Design review of a minibinder against flatworm WIPI3

The target was WD repeat domain phosphoinositide-interacting protein 3 (WIPI3) from Platyhelminthes, possibly a single domain of it. Its site combined a hydrophobic sheet face, bordered by arginines, with an N-terminal strand open to backbone pairing.

Target sequence: MSIRILPSENGNSGLLFVGFNQDYGKLTCRCFAVGMQNGFRIYNTDPLKQLERCDFSVRDGTGVGYIEMLFRTSFLGLLGGGHQARMPPNTACLWDGVEQKFVLELSYGSDVRAVRLRRDRQVTAYVS

Starting binder: QTIEEKLDKFVKFIAELEKIFRKVYKKAKKNGISKEQVKKEVEKEAEKVIKPLKKNGVFDEDAEVIEVDVDD

This is the structural model for those sequences.
């Protein structure tokens, strides 16, 4: 389940996206991800605690507009967003939170609106 | 306010919103309510949470929930 928020042109909050983890099943930590104009954050819901923080350098774009968490792993599917998007609109990336780096970049023929991850780190993009 | 201070306020409300969404989602799944109806209920609750955030300056008054995806 994900919620996309339209930011103001003034960008007071800098918040672009909120998404909850895929697995509302038995044993997963209840986490949410926040996409921002300058990167992203991952939080545990209860107790409320920041689990990850990423701030991108302004040189290459910084905005993250969509985040898909892979269960309780440190792998994230990312799309760019905001005024200075980290990725082009046709591009989805896989991020390794342990190594703090992109490990896969996939470019498509049209804009990507969503991405899904599988346990084997297979990436499925939903294009417009 | 700094972006981190605004974020701290935001995540407190998101944590409360997650509890509400989880209740709505479980109830909808149990009762066989359509994906569209679940989406409408979630949007309704999201607007209630966002309204105080606008008053607190976390969001501008023209901010809105645009899109809610309900997963399987």

The 72-residue binder laid its first helix across that face and paired a short strand with the target's. All structures and binding changes came from computer modelling, and none was measured. Each candidate was made from the best design so far, called the parent.

The first candidate combined L7S and D69P. Binder Leu7, on the first helix, had rested against target Met36, Arg41 and Tyr43, while loop residue Asp69 paired with the target's Ser2 backbone. Predicted binding dropped. Ser7 only grazed the target, and the Ser2 pairing passed to binder Val68. Serine was probably too small to fill leucine's place.

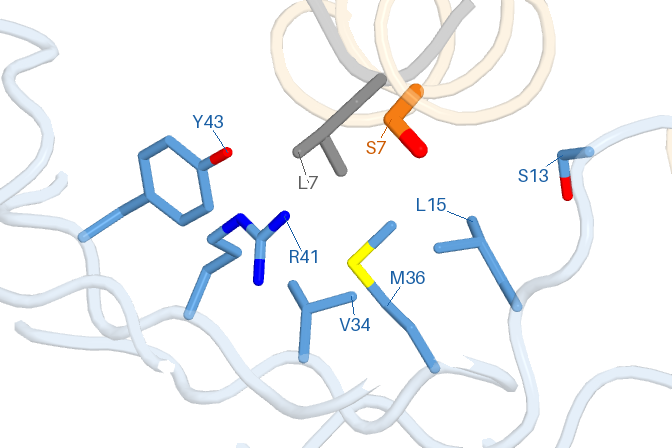
L7S, with the old side chain gray, the new one orange, and target residues including Met36, Arg41 and Tyr43 blue. Throughout, dashed lines are the polar contacts of just the one model drawn; the text counts only contacts that most of the models share.

Next, L7R came with E64R and I66G, at strand positions paired with target Leu6 and Arg4 respectively. There was reason to expect weaker binding. Both backbone bonds survived, but Gly66 lost the side-chain contact with target Leu6, and Arg7 sat near target Arg41, where repulsion was plausible.

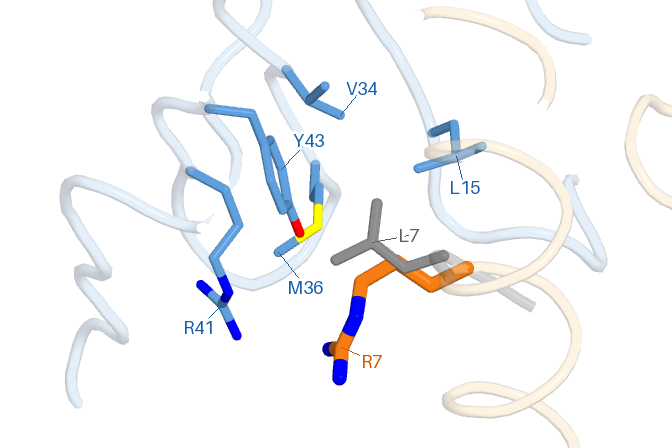
L7R beside target Met36, Arg41 and Tyr43.

E4H, I14W and K19N all altered the first helix. Glu4 had formed salt bridges with target Arg41 and Arg53, Ile14 had nestled among target Val18, Phe20 and Phe32, and Lys19 had brushed target Asp46. Relative to the parent, modelled binding deteriorated. The pose shifted, both bridges vanished, and Trp14 met target Ile3, Phe20 and Leu27, perhaps because it was too bulky for the original niche.

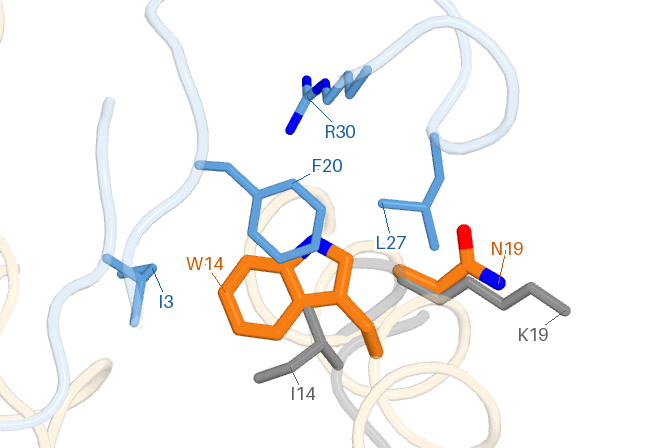
I14W and K19N near target Ile3, Phe20 and Leu27, with the old binder laid onto the new pose.

G57N changed a loop glycine lying lightly against target Asn12, and E67Q a strand glutamate bridged to target Arg4. Computed binding was about flat, and the parent was kept. Gln67 hydrogen-bonded to that arginine, which may have compensated for the lost charge.

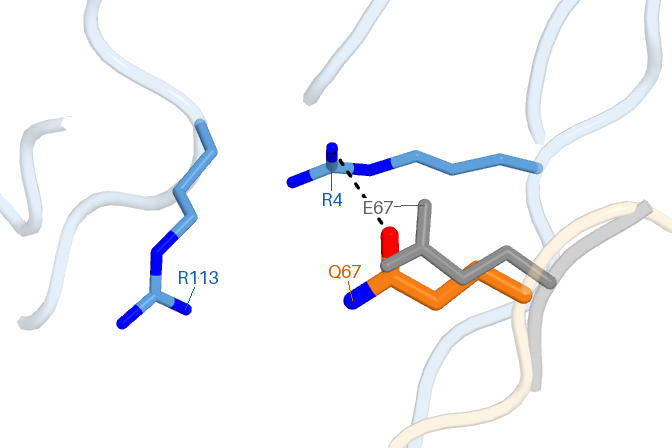
E67Q with target Arg4 and Arg113.

F10W, R22M and I66E followed. Phe10 had covered target Leu15, Val18 and Val34, Arg22 had leaned on target Arg30, and Ile66 on target Leu6. The predicted call was worse. In a shifted pose, Met22 reached target Leu27 and Glu66 kept the strand contacts, but Trp10 found no stable partner, suggesting that the larger ring did not fit.

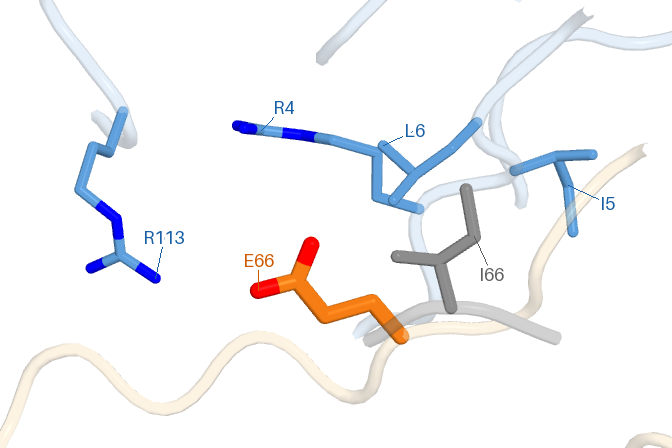
I66E beside target Arg4, Ile5 and Leu6.

E4G and I14Y replaced the glutamate bridging two target arginines and the isoleucine beside target Phe20 and Phe32. In this variant, the modelled interaction was weakened. No reliable pose emerged, so contacts could not explain the result.

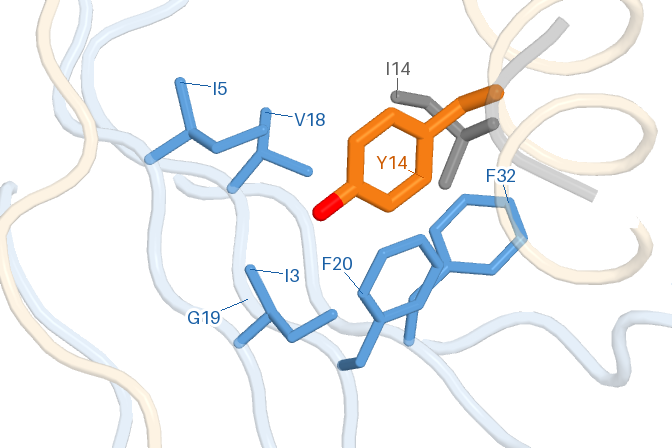
I14Y with target Val18, Phe20 and Phe32.

I3D and F21M changed helix residues that had touched, respectively, target Met36 and target Met1, Ile3 and Phe20. Predicted binding stayed roughly level, and neither was carried forward. Asp3 made no lasting contact, Met21 lost target Phe20, and binder Leu7 lost target Arg41 and Tyr43. These contacts seemed to allow some latitude, though binder Ala15 may have compensated by reaching target Leu48.

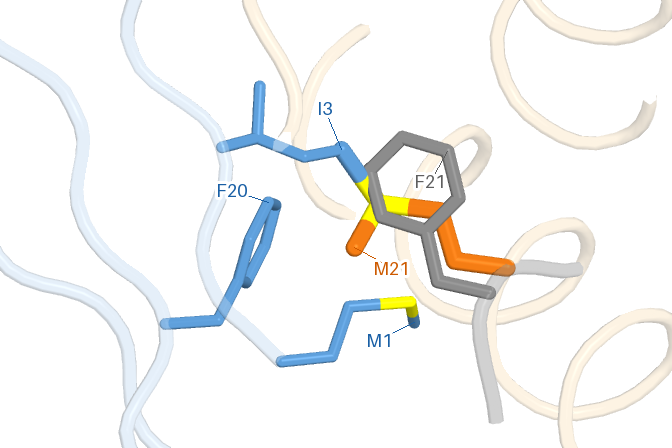
F21M with target Met1, Ile3 and Phe20.

F10E and V11A fell mid-helix, where Phe10 had covered its aliphatic patch and Val11 had met target Phe32, Tyr43 and Leu48. There was reason to expect far weaker binding. The binder could not be placed with confidence. A charge facing hydrophobic surface, beside a shortened side chain, probably undermined the centre of the interface.

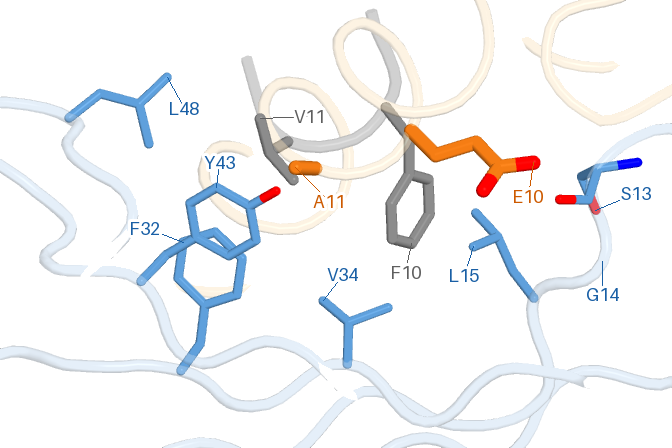
F10E and V11A laid onto the earlier design's pose, near target Leu15, Phe32, Val34 and Tyr43.

R22K and D60N replaced a helix residue against target Arg30 and a loop residue against target Ser8. Computed binding deteriorated relative to the parent. Lys22 scarcely reached the target, Asn60 moved to target Ser13, and binder Phe21 lost target Phe20. Looser helix packing or the missing loop charge could have been responsible.

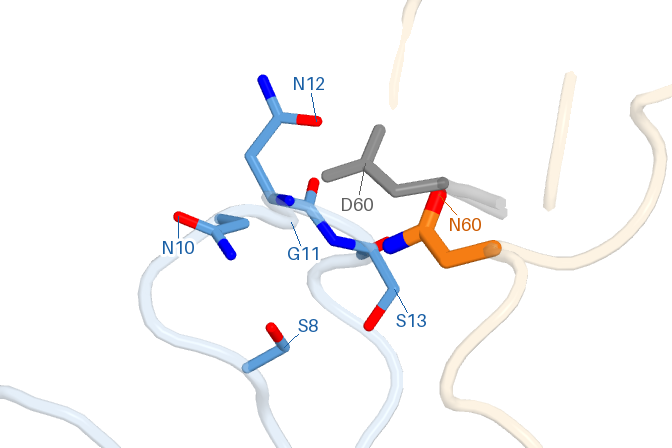
D60N near target Ser8, Asn12 and Ser13.

F59V was paired with I66E. Loop residue Phe59 had lain on target Ile5, and Ile66 on target Leu6. Predicted binding was up, and this candidate became the parent. Val59 touched the target only lightly, while binder Lys6 and Asp60 gained contacts with target Ser13. The smaller residue may have let the loop settle, and Glu66 may have suited nearby target Arg4, although no salt bridge appeared. Neither replacement was tested alone.

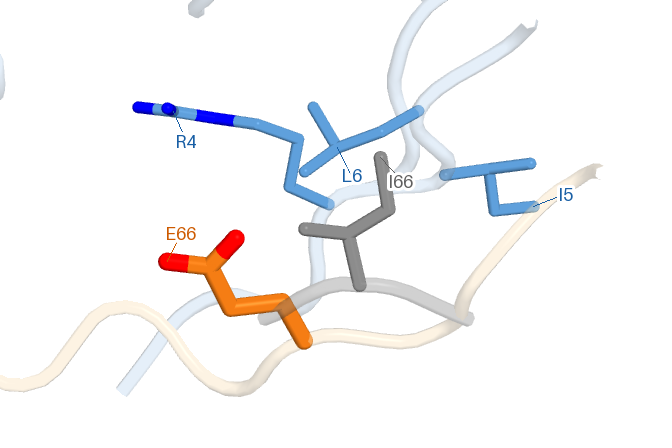
I66E alongside target Arg4, Ile5 and Leu6.

I14F, K39E and V65I came next. Ile14 had occupied its hydrophobic niche, Lys39 on the second helix had no steady partner, and Val65 had skimmed target Ile3 and Arg4. The predicted call was far worse. Contacts at all three positions were unchanged and offered no explanation.

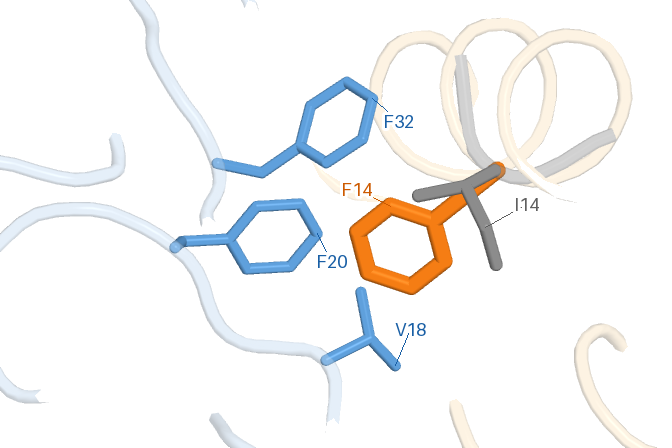
I14F among target Val18, Phe20 and Phe32.

L7E and D71P replaced a leucine then touching target Leu15, Val34, Met36, Arg41 and Tyr43, and a free tail aspartate. The modelled interaction was weakened. Pro71 reached target Tyr126, and Glu7 bonded to target Arg41, Tyr43 and Gln50, but binder Glu4 lost its own bridge to that arginine. The polar bonds apparently did not repay the lost hydrophobic packing.

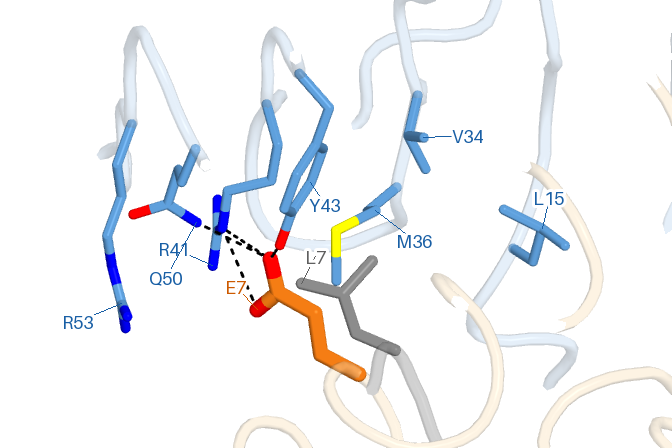
L7E with target Arg41, Tyr43 and Gln50.

D60A and V70L altered two loops. Asp60 had hydrogen-bonded to the backbone of target Asn12 and Ser13, and Val70 had rested on target Arg116 and Tyr126. Predicted binding dropped. Alanine could not make those bonds and Leu70 kept only the tyrosine, so either loss might have mattered.

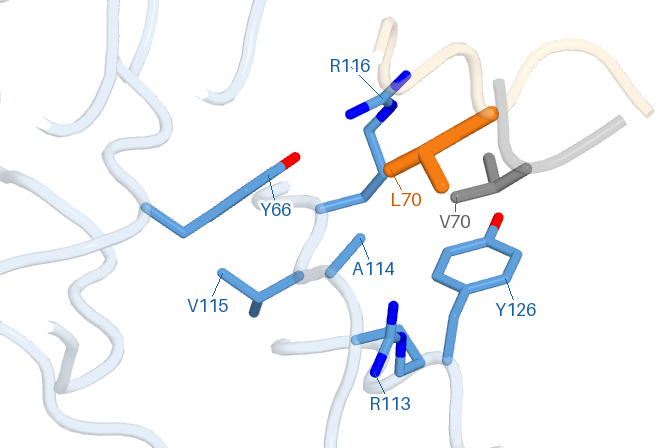
V70L near target Arg116 and Tyr126.

D60H changed the same aspartate, alongside V68L, where valine had touched target Ser2, Arg4 and Tyr66. Weaker binding was to be expected. His60 lay against target Ser8 without the loop hydrogen bonds, and Leu68 lost target Tyr66. A small carboxylate probably suited that target loop better than a ring.

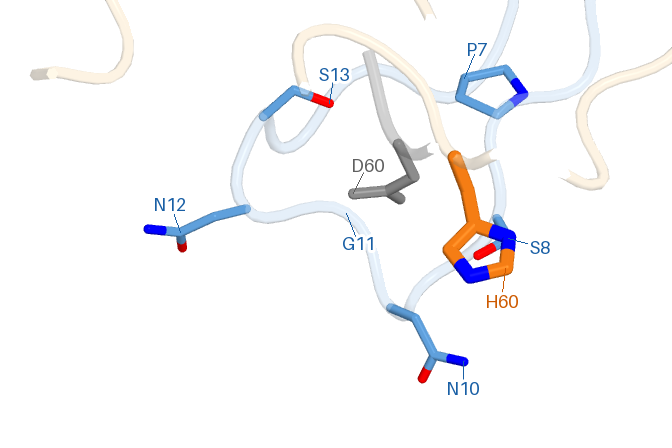
D60H near target Ser8, Asn12 and Ser13.

V42K, E64K and V65A were tried together. Val42, on the second helix, had touched target Met1, Glu64 had paired with target Leu6, and Val65 had made only glancing contact. Modelled binding improved, and all three passed into the parent. Those contacts persisted, and the backbone of binder Asp69 gained a hydrogen bond to target Arg113. A small strand adjustment was possible, but no single replacement could be credited.

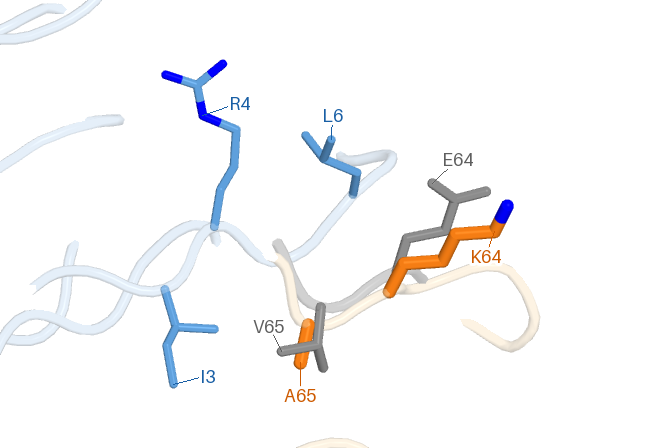
E64K and V65A beside target Ile3, Arg4 and Leu6.

E18Y came with K39E and D72N. Helix residue Glu18 had touched target Phe20 and Thr45 and bridged to Arg30, Lys39 had stood clear, and Asp72 had grazed target Tyr126. Computed binding was sharply down. Tyr18 kept the packing without the salt bridge, and binder Arg22 lost its packing. The missing bridge was a plausible cause, but K39E had accompanied a large drop both times it appeared.

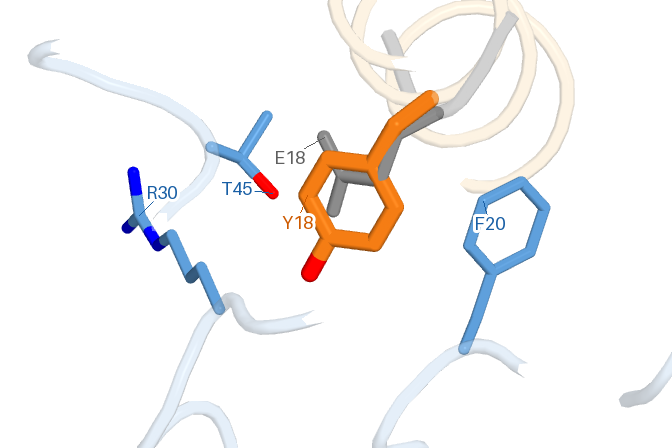
E18Y with target Phe20, Arg30 and Thr45.

The best design carried V42K, F59V, E64K, V65A and I66E. It was predicted to bind far better than the start, with a confidently modelled interface.

Final binder: QTIEEKLDKFVKFIAELEKIFRKVYKKAKKNGISKEQVKKEKEKEAEKVIKPLKKNGVVDEDAKAEEVDVDD

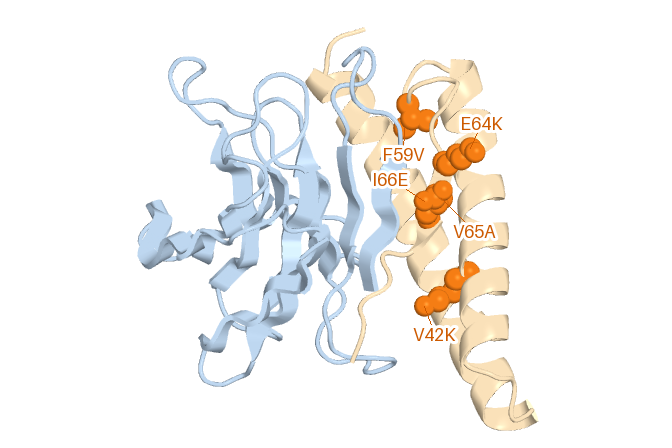
The final complex, with the target pale blue, the binder pale orange and side chains differing from the start as orange spheres.

Although replacements always came in groups, the predictions favored a hydrophobic helix face of binder Leu7, Phe10, Val11 and Ile14, flanked by acidic Glu4 and Glu18 opposite the target's arginines. They also favored Asp60 against the target's Ser13 loop, valines at binder positions 68 and 70, and a backbone-paired strand, which accepted charged side chains. Gains came with smaller residues at binder positions 59 and 65 and charged ones at 42, 64 and 66. The changes to avoid were polar residues at binder position 7, charge or extra bulk at 10, aromatics at 14, loss of the acids at 4, 18 or 60, and possibly glutamate at 39.